Reading a Minibinder's Interface with an Apple Domain

The surface this binder covers has two parts: a helix displaying aromatic side chains and a lysine, and a stretch of loop carrying a tryptophan, threonines and aspartates. It belongs to an Apple domain-containing protein from Diaporthales, and the sequence shown may be just one domain.

Target: MRSILLLASFSAAALAVTSTEANSATCVTSSASSTDTATWTIDYALVDAPVTGTGYDIEPSFVAAYGFNNTMQLSITHDSNATDYASFKCQFACNGNQGCVAFFGRFVNVNTDEENYECLSFKTLLDESSFTTSTSNMAVGGFNKLCS

Starting minibinder, 78 residues: MKKRVRPPSQEKIDENFEFENSELPEEIKELVENLRKIMGEILAVLVTPSEDGKSKKIQTKLRDKEGELQLMTAYMDN

This is the structural model for those sequences.
Amino acid sequence: MRSILLLASFSAAALAVTSTEANSATCVTSSASSTDTATWTIDYALVDAPVTGTGYDIEPSFVAAYGFNNTMQLSITHDSNATDYASFKCQFACNGNQGCVAFFGRFVNVNTDEENYECLSFKTLLDESSFTTSTSNMAVGGFNKLCS
Amino acid sequence: MKKRVRPPSQEKIDENFEFENSELPEEIKELVENLRKIMGEILAVLVTPSEDGKSKKIQTKLRDKEGELQLMTAYMDN
């Protein structure tokens, strides 16, 4: 009889221990909607671009230091009405990499027959220093994982 | 305030993957229309209770913008 109450109390007490570490440097706390997708939100927040428009890229040195070695590619172009689709799929690529906390999407080989979308996954959060404006690529955007 | 849905998974399926459609509540209909705008053609939707009973499990068979059949599983809090 006494053991049942102890087990129930122990289960309830576990709730008090889970209040820590939820807001580490591996996620961001802002609940920014990523697009017009009011109820299918990306679990990531858009990172402020260093310039207006698409004329930026991820720093090659940042990719080398913190990038995963598996790039997801989609056969779409910057003229496609599909950047919301691309960003939505890119989050799944990141979620599939253990330790991924950010992703960056871009169009490469822009205005050529080989143009495509690339999704890059990262082991650390993106910020202003992650970007460069010295590029022939076209950014879609960088996204940091939202804390749950 | 709109209820948040987090997509926990997306997986490729084949033509033989089937389930019964659910009759959809109004809030799920809006969710499915928003998904259609992002992903492409919605083929079937099934709504069931989650294992812990605190949410609705929403399974969607769809054809994405690259023509691939996908099963997307997501949860909406009750």

Every structure and every change in binding here comes from a computer model, and none is measured.

At the start, the binder's first helix lies against the target's Trp40, Tyr85 and Phe88. Binder Asp64 and Glu66 form salt bridges with target Lys89, and binder Arg4 forms one with target Asp43. Each round makes one replacement in the binder and is compared with the best design so far.

Does K65M raise, lower or preserve binding to the target?

Prediction: It lowers it. Binder Lys65 sits in a loop and rests against target Tyr85. Methionine offers a similarly long, flexible chain without the charge, yet the model finds no reliable placement for the variant, leaving no new contacts to interpret. Lys65 stays.

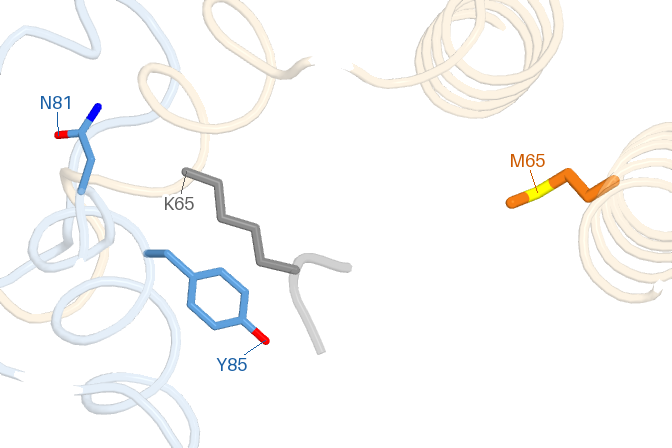
K65M overlaid on the earlier pose near target Asn81 and Tyr85, with the old side chain gray, the new one orange and target residues blue, as in all the close-ups. Here and below, any dashes link polar atoms that lie close in one sampled model; the text goes by what most predictions agree on, which may be fewer bonds.

Up, down or flat: binding after M72F?

Prediction: Down. Binder Met72, on a strand, lies against target Trp40 and Phe88. With phenylalanine there, the binding arrangement becomes uncertain. A rigid ring may fit poorly where a narrower chain could nestle among the aromatics, and Met72 remains.

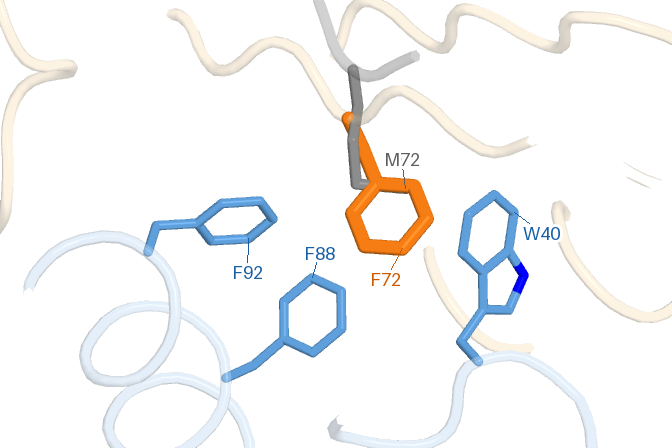
M72F overlaid on the earlier pose, with target Trp40, Phe88 and Phe92.

Does the K65F variant gain or lose affinity?

Prediction: It loses affinity. Phenylalanine could in principle stack on target Tyr85, the ring that binder Lys65 touches, but no dependable complex emerges. The starting design stands.

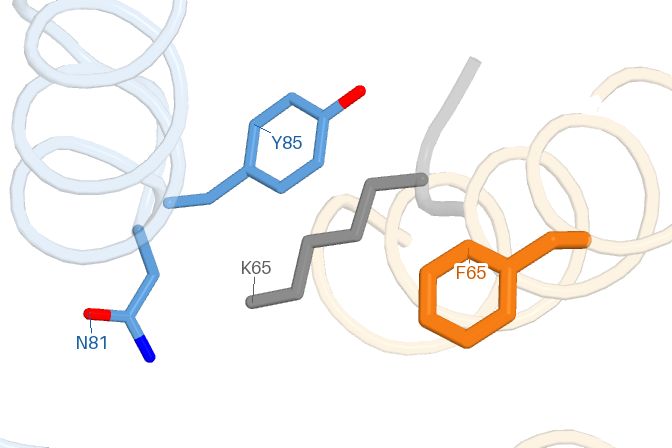
K65F overlaid on the earlier pose beside target Asn81 and Tyr85.

Would you keep K65V or drop it?

Prediction: Drop it; binding suffers. Valine puts a short, branched group where lysine meets target Tyr85, and again the binder cannot be placed with confidence. Bulk alone therefore seems an unlikely explanation for the trouble at this position.

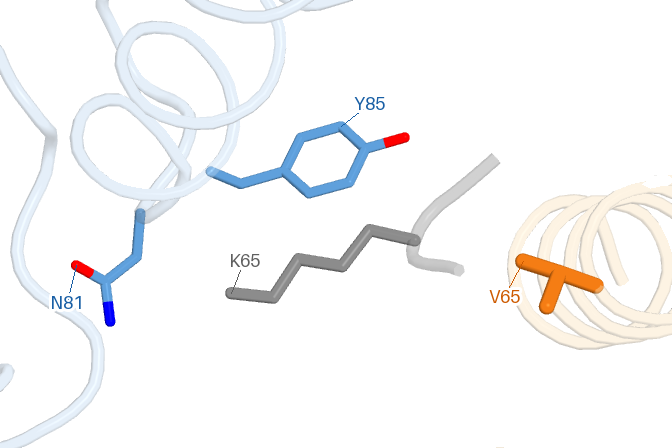
K65V overlaid on the earlier pose, with target Asn81 and Tyr85.

Is binding raised, lowered or preserved by P7F?

Prediction: It is raised greatly. Binder Pro7, in a loop, only grazes target Asp43 and Gln91. Phenylalanine settles against target Trp40, Thr41, Phe88, Gln91 and Phe92, with a hydrogen bond involving backbone to Asn95. The ring probably fills a largely aromatic hollow that proline left open, shielding nonpolar surface from water.

Elsewhere, binder Arg4 gains a hydrogen bond to the backbone of target Cys147, while binder Leu31 and Leu35 give up some contacts with the target's loop. P7F is carried forward.

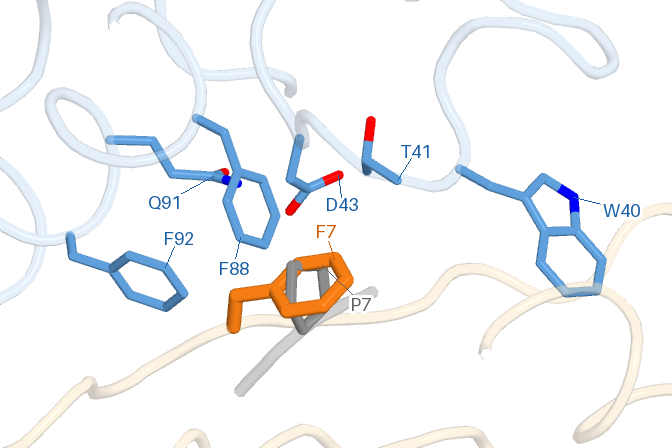
P7F among target Trp40, Thr41, Asp43, Phe88, Gln91 and Phe92.

After R4E, is binding up, down or flat?

Prediction: Down. From the binder's first strand, Arg4 makes both the salt bridge to target Asp43 and the hydrogen bond to Cys147. Glutamate holds no lasting contact with the target. It is shorter, and its negative charge is probably unwelcome beside an aspartate, so Arg4 stays.

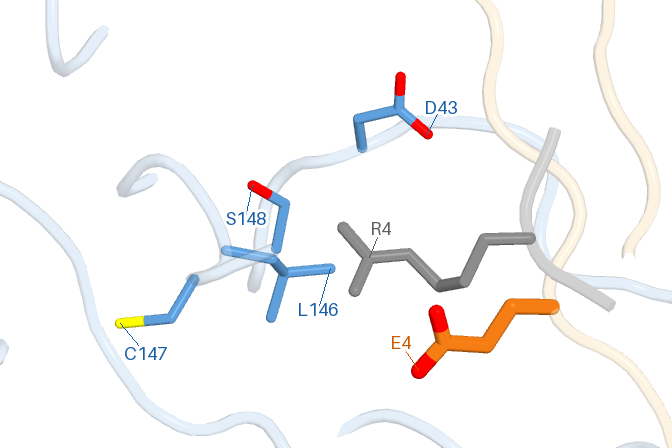
R4E near target Asp43, Leu146, Cys147 and Ser148.

Does K65L gain or lose affinity against the best design so far?

Prediction: It loses a great deal. Lysine's contact with target Tyr85 gives way to an unresolved binding arrangement, even with binder Phe7 present. Hydrophobic side chains of quite different shapes have now fared badly here, suggesting that the loop depends on lysine's charge or polarity. The contacts alone cannot say why, and Lys65 is retained.

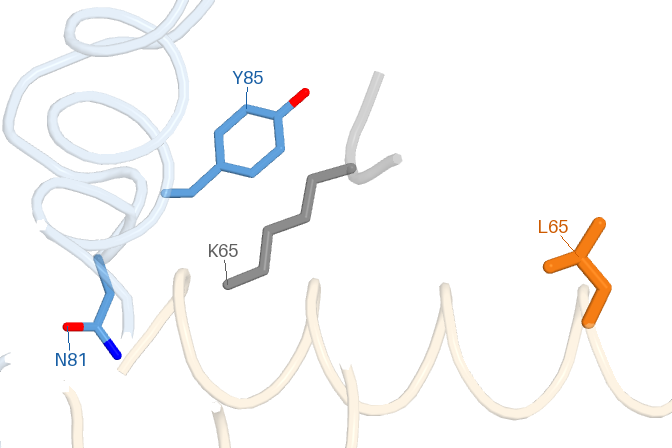
K65L overlaid on the earlier pose near target Asn81 and Tyr85.

Should we keep N34Q or drop it?

Prediction: Keep it; binding improves. On the binder's first helix, Asn34 only brushes target Thr41. Glutamine carries the same amide one carbon farther out and lies against target Trp40, so reach is a plausible explanation. Binder Lys2 also gains contacts with target Ala38, Thr39 and Thr41, although Arg4 loses its salt bridge. The best design so far is now P7F+N34Q.

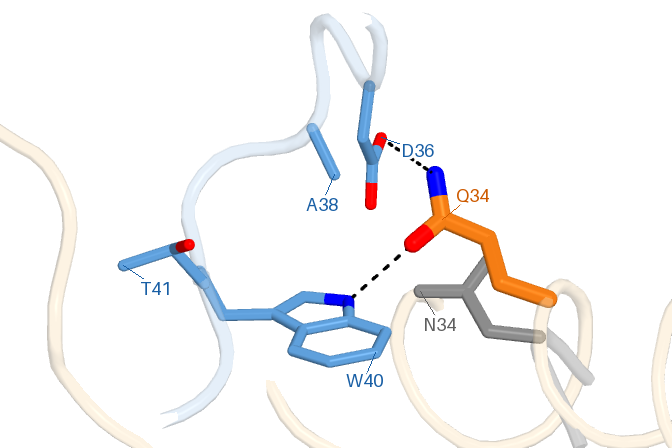
N34Q with target Asp36, Ala38, Trp40 and Thr41.

Will R36K raise, lower or preserve binding?

Prediction: It preserves it. Binder position 36 is on that same helix, but neither arginine nor lysine there makes sustained contact with the target. The charge is unchanged too, so a neutral result makes sense despite small contact gains at binder Lys2 and Arg4. The replacement is not adopted.

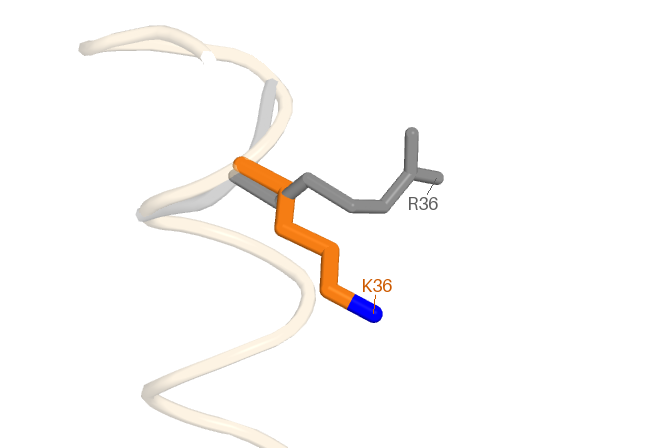
R36K, with no target residue near enough to draw.

Up, down or flat: where does S9E leave binding?

Prediction: Flat. Binder Ser9, on the second strand, just skims target Phe92, and glutamate does the same. The added charge finds no partner on the target, and contacts at binder Lys2 and Arg4 merely shuffle. Ser9 stays.

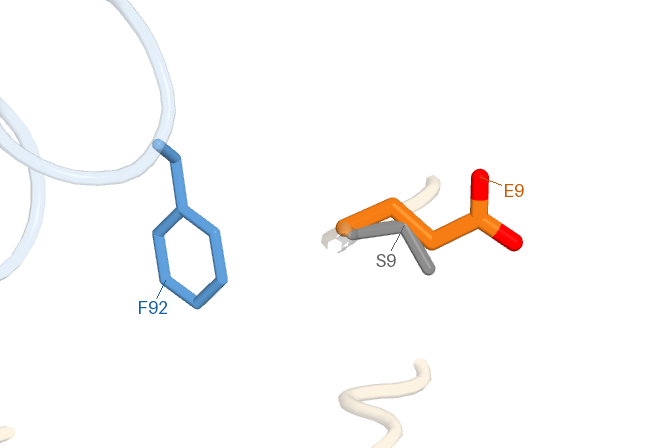
S9E beside target Phe92.

Is affinity gained or lost with K12E?

Prediction: It is lost, by a wide margin. Binder Lys12, also on the second strand, has no persistent target contact, yet with glutamate the model cannot settle on a complex. The contacts do not explain this. Reversing the charge might disturb the binder's own fold or its attraction to a target rich in acidic residues. Lys12 remains.

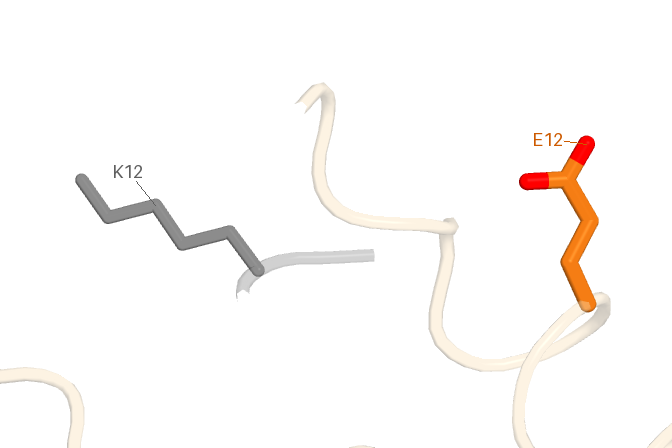
K12E overlaid on the earlier pose, with no target residue close enough to show.

Would you hold on to P8L or let it go?

Prediction: Either way; binding hardly shifts. Although it is next to binder Phe7, the loop residue Pro8 lies at the fringe of target Phe92 and Asn95, and leucine gets no closer hold. A hydrophobic side chain presumably helps only if it has somewhere to bury itself. The design keeps Pro8.

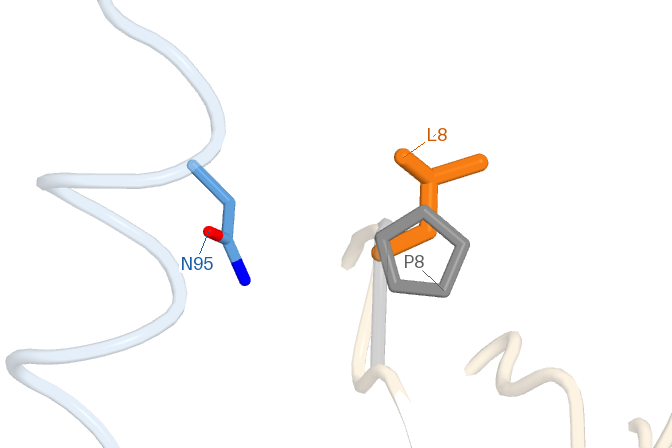
P8L near target Asn95.

Does F7G raise binding, lower it or preserve it?

Prediction: It lowers it sharply. In the best design so far, binder Phe7 touches target Trp40, Ile42, Phe88, Gln91 and Phe92. Glycine gives up all of that, leaving a backbone hydrogen bond to target Asp43, and the binder shifts position. Binder Arg4 regains its salt bridge, which evidently cannot compensate. Together with the proline comparison, this points to the ring as an anchor, and Phe7 stays.

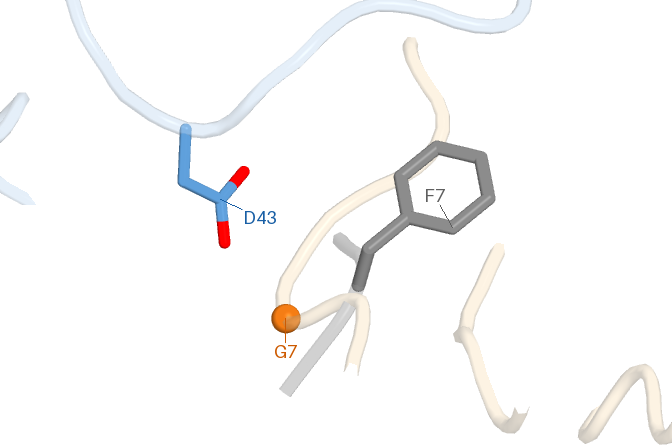
F7G near target Asp43, with the old binder superimposed on the new pose.

With M72I, is binding up, down or flat?

Prediction: Flat. Binder Met72 now lies against target Phe88 and Phe92, and isoleucine keeps both contacts. Binder Arg4 gains interactions while Lys2 loses some. Set beside M72F, which was tried before Phe7 arrived, this suggests that the site suits a medium-sized aliphatic chain better than a ring. Met72 is kept.

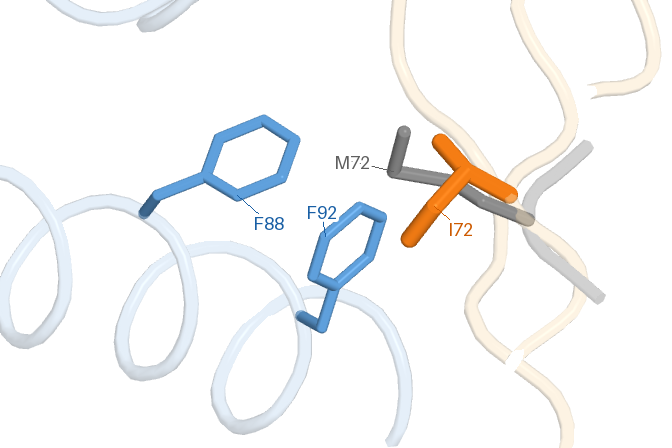
M72I against target Phe88 and Phe92.

Does the Q10L variant gain or lose affinity?

Prediction: It gains affinity. Binder Gln10, on the second strand, hydrogen-bonds to target Lys89 and touches Phe92. Leucine surrenders the hydrogen bond but presses against both residues. Lysine has a long hydrocarbon stem, and covering it alongside an aromatic ring may be worth more than a polar bond that water can also supply. The best design so far becomes P7F+Q10L+N34Q.

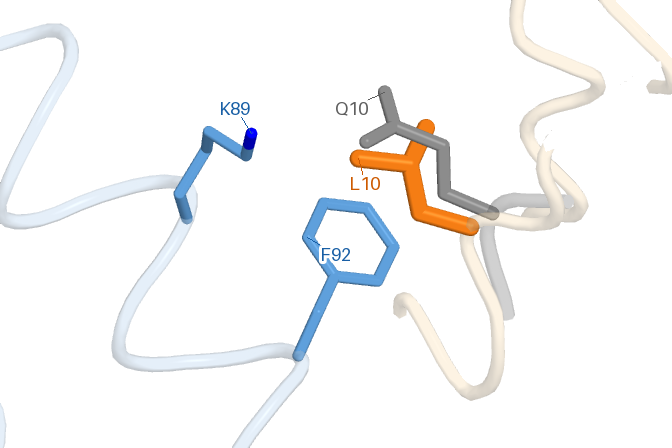
Q10L with target Lys89 and Phe92.

Keep or drop: what would you do with I38M?

Prediction: Drop it; binding weakens. Binder Ile38, on the first helix, rests on target Phe88, and so does methionine, while binder Arg6 loses touch with target Asp43. These contacts explain little. Perhaps the branched isoleucine fits more snugly than a flexible chain does.

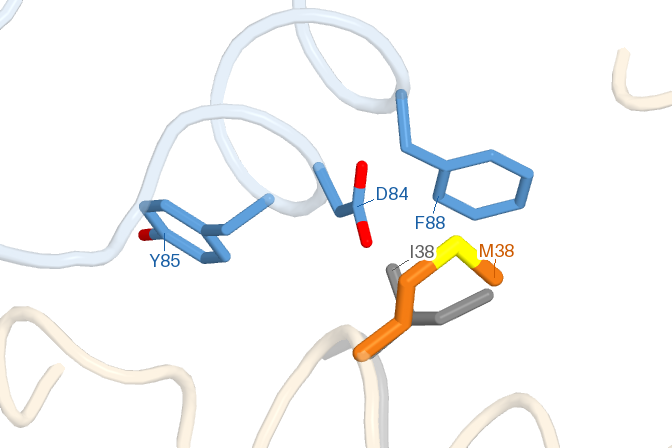
I38M near target Asp84, Tyr85 and Phe88.

Is binding raised, lowered or preserved by L31Q?

Prediction: It is lowered. Binder Leu31, on the same helix, lies against target Trp40. Glutamine keeps that contact and adds a hydrogen bond to the backbone of target Ala38. However, the binder moves, and its Lys2 loses a salt bridge to target Asp36 along with contacts to Thr39 and Trp40. The new bond may come at the cost of the wider fit, so Leu31 stays.

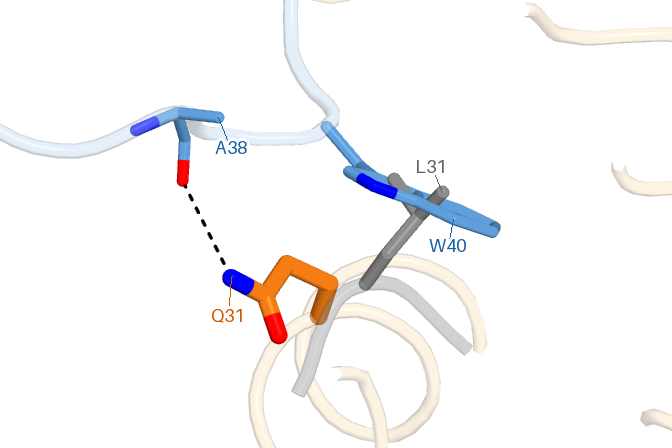
L31Q with target Ala38 and Trp40.

The best design overall is P7F+Q10L+N34Q. It is predicted to bind far better than the starting design, and its interface is modelled with confidence.

Final sequence: MKKRVRFPSLEKIDENFEFENSELPEEIKELVEQLRKIMGEILAVLVTPSEDGKSKKIQTKLRDKEGELQLMTAYMDN

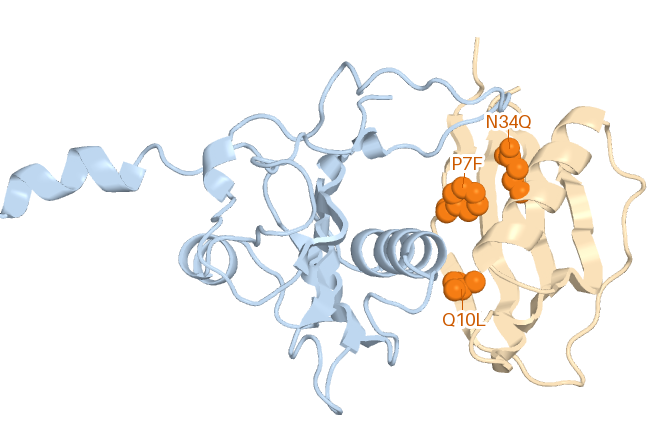
The final complex, with the target pale blue, the binder pale orange and the side chains that differ from the start as orange spheres.

So what does this target want? Above all, the predictions favor covering its aromatic patch of Trp40, Phe88 and Phe92. On the binder, that means phenylalanine at position 7, supported by leucine at 10 and 31, isoleucine at 38, and methionine or isoleucine at 72. Glutamine at 34 reaches target Trp40 and, in the final model, also hydrogen-bonds to it.

Around that core, they favor retaining polar partners. Binder Arg4 lies by target Asp43 and bonds to the backbone of Cys147, while Lys65 rests on target Tyr85. Binder Asp64 and Glu66 pair with target Lys89, Lys2 pairs with target Asp36, and Lys3 and Val5 make backbone hydrogen bonds to the target's loop, though none of those positions was varied. The replacements tried at binder positions 8, 9 and 36 make little predicted difference.

The predictions argue against hydrophobic replacements at binder position 65, glutamate at 4 or 12, phenylalanine at 72, methionine at 38, glutamine at 31 and, especially, losing the ring at 7. On this surface they favor a close nonpolar fit over an extra hydrogen bond, with the binder's lysines and arginine at 65, 12 and 4 left in place.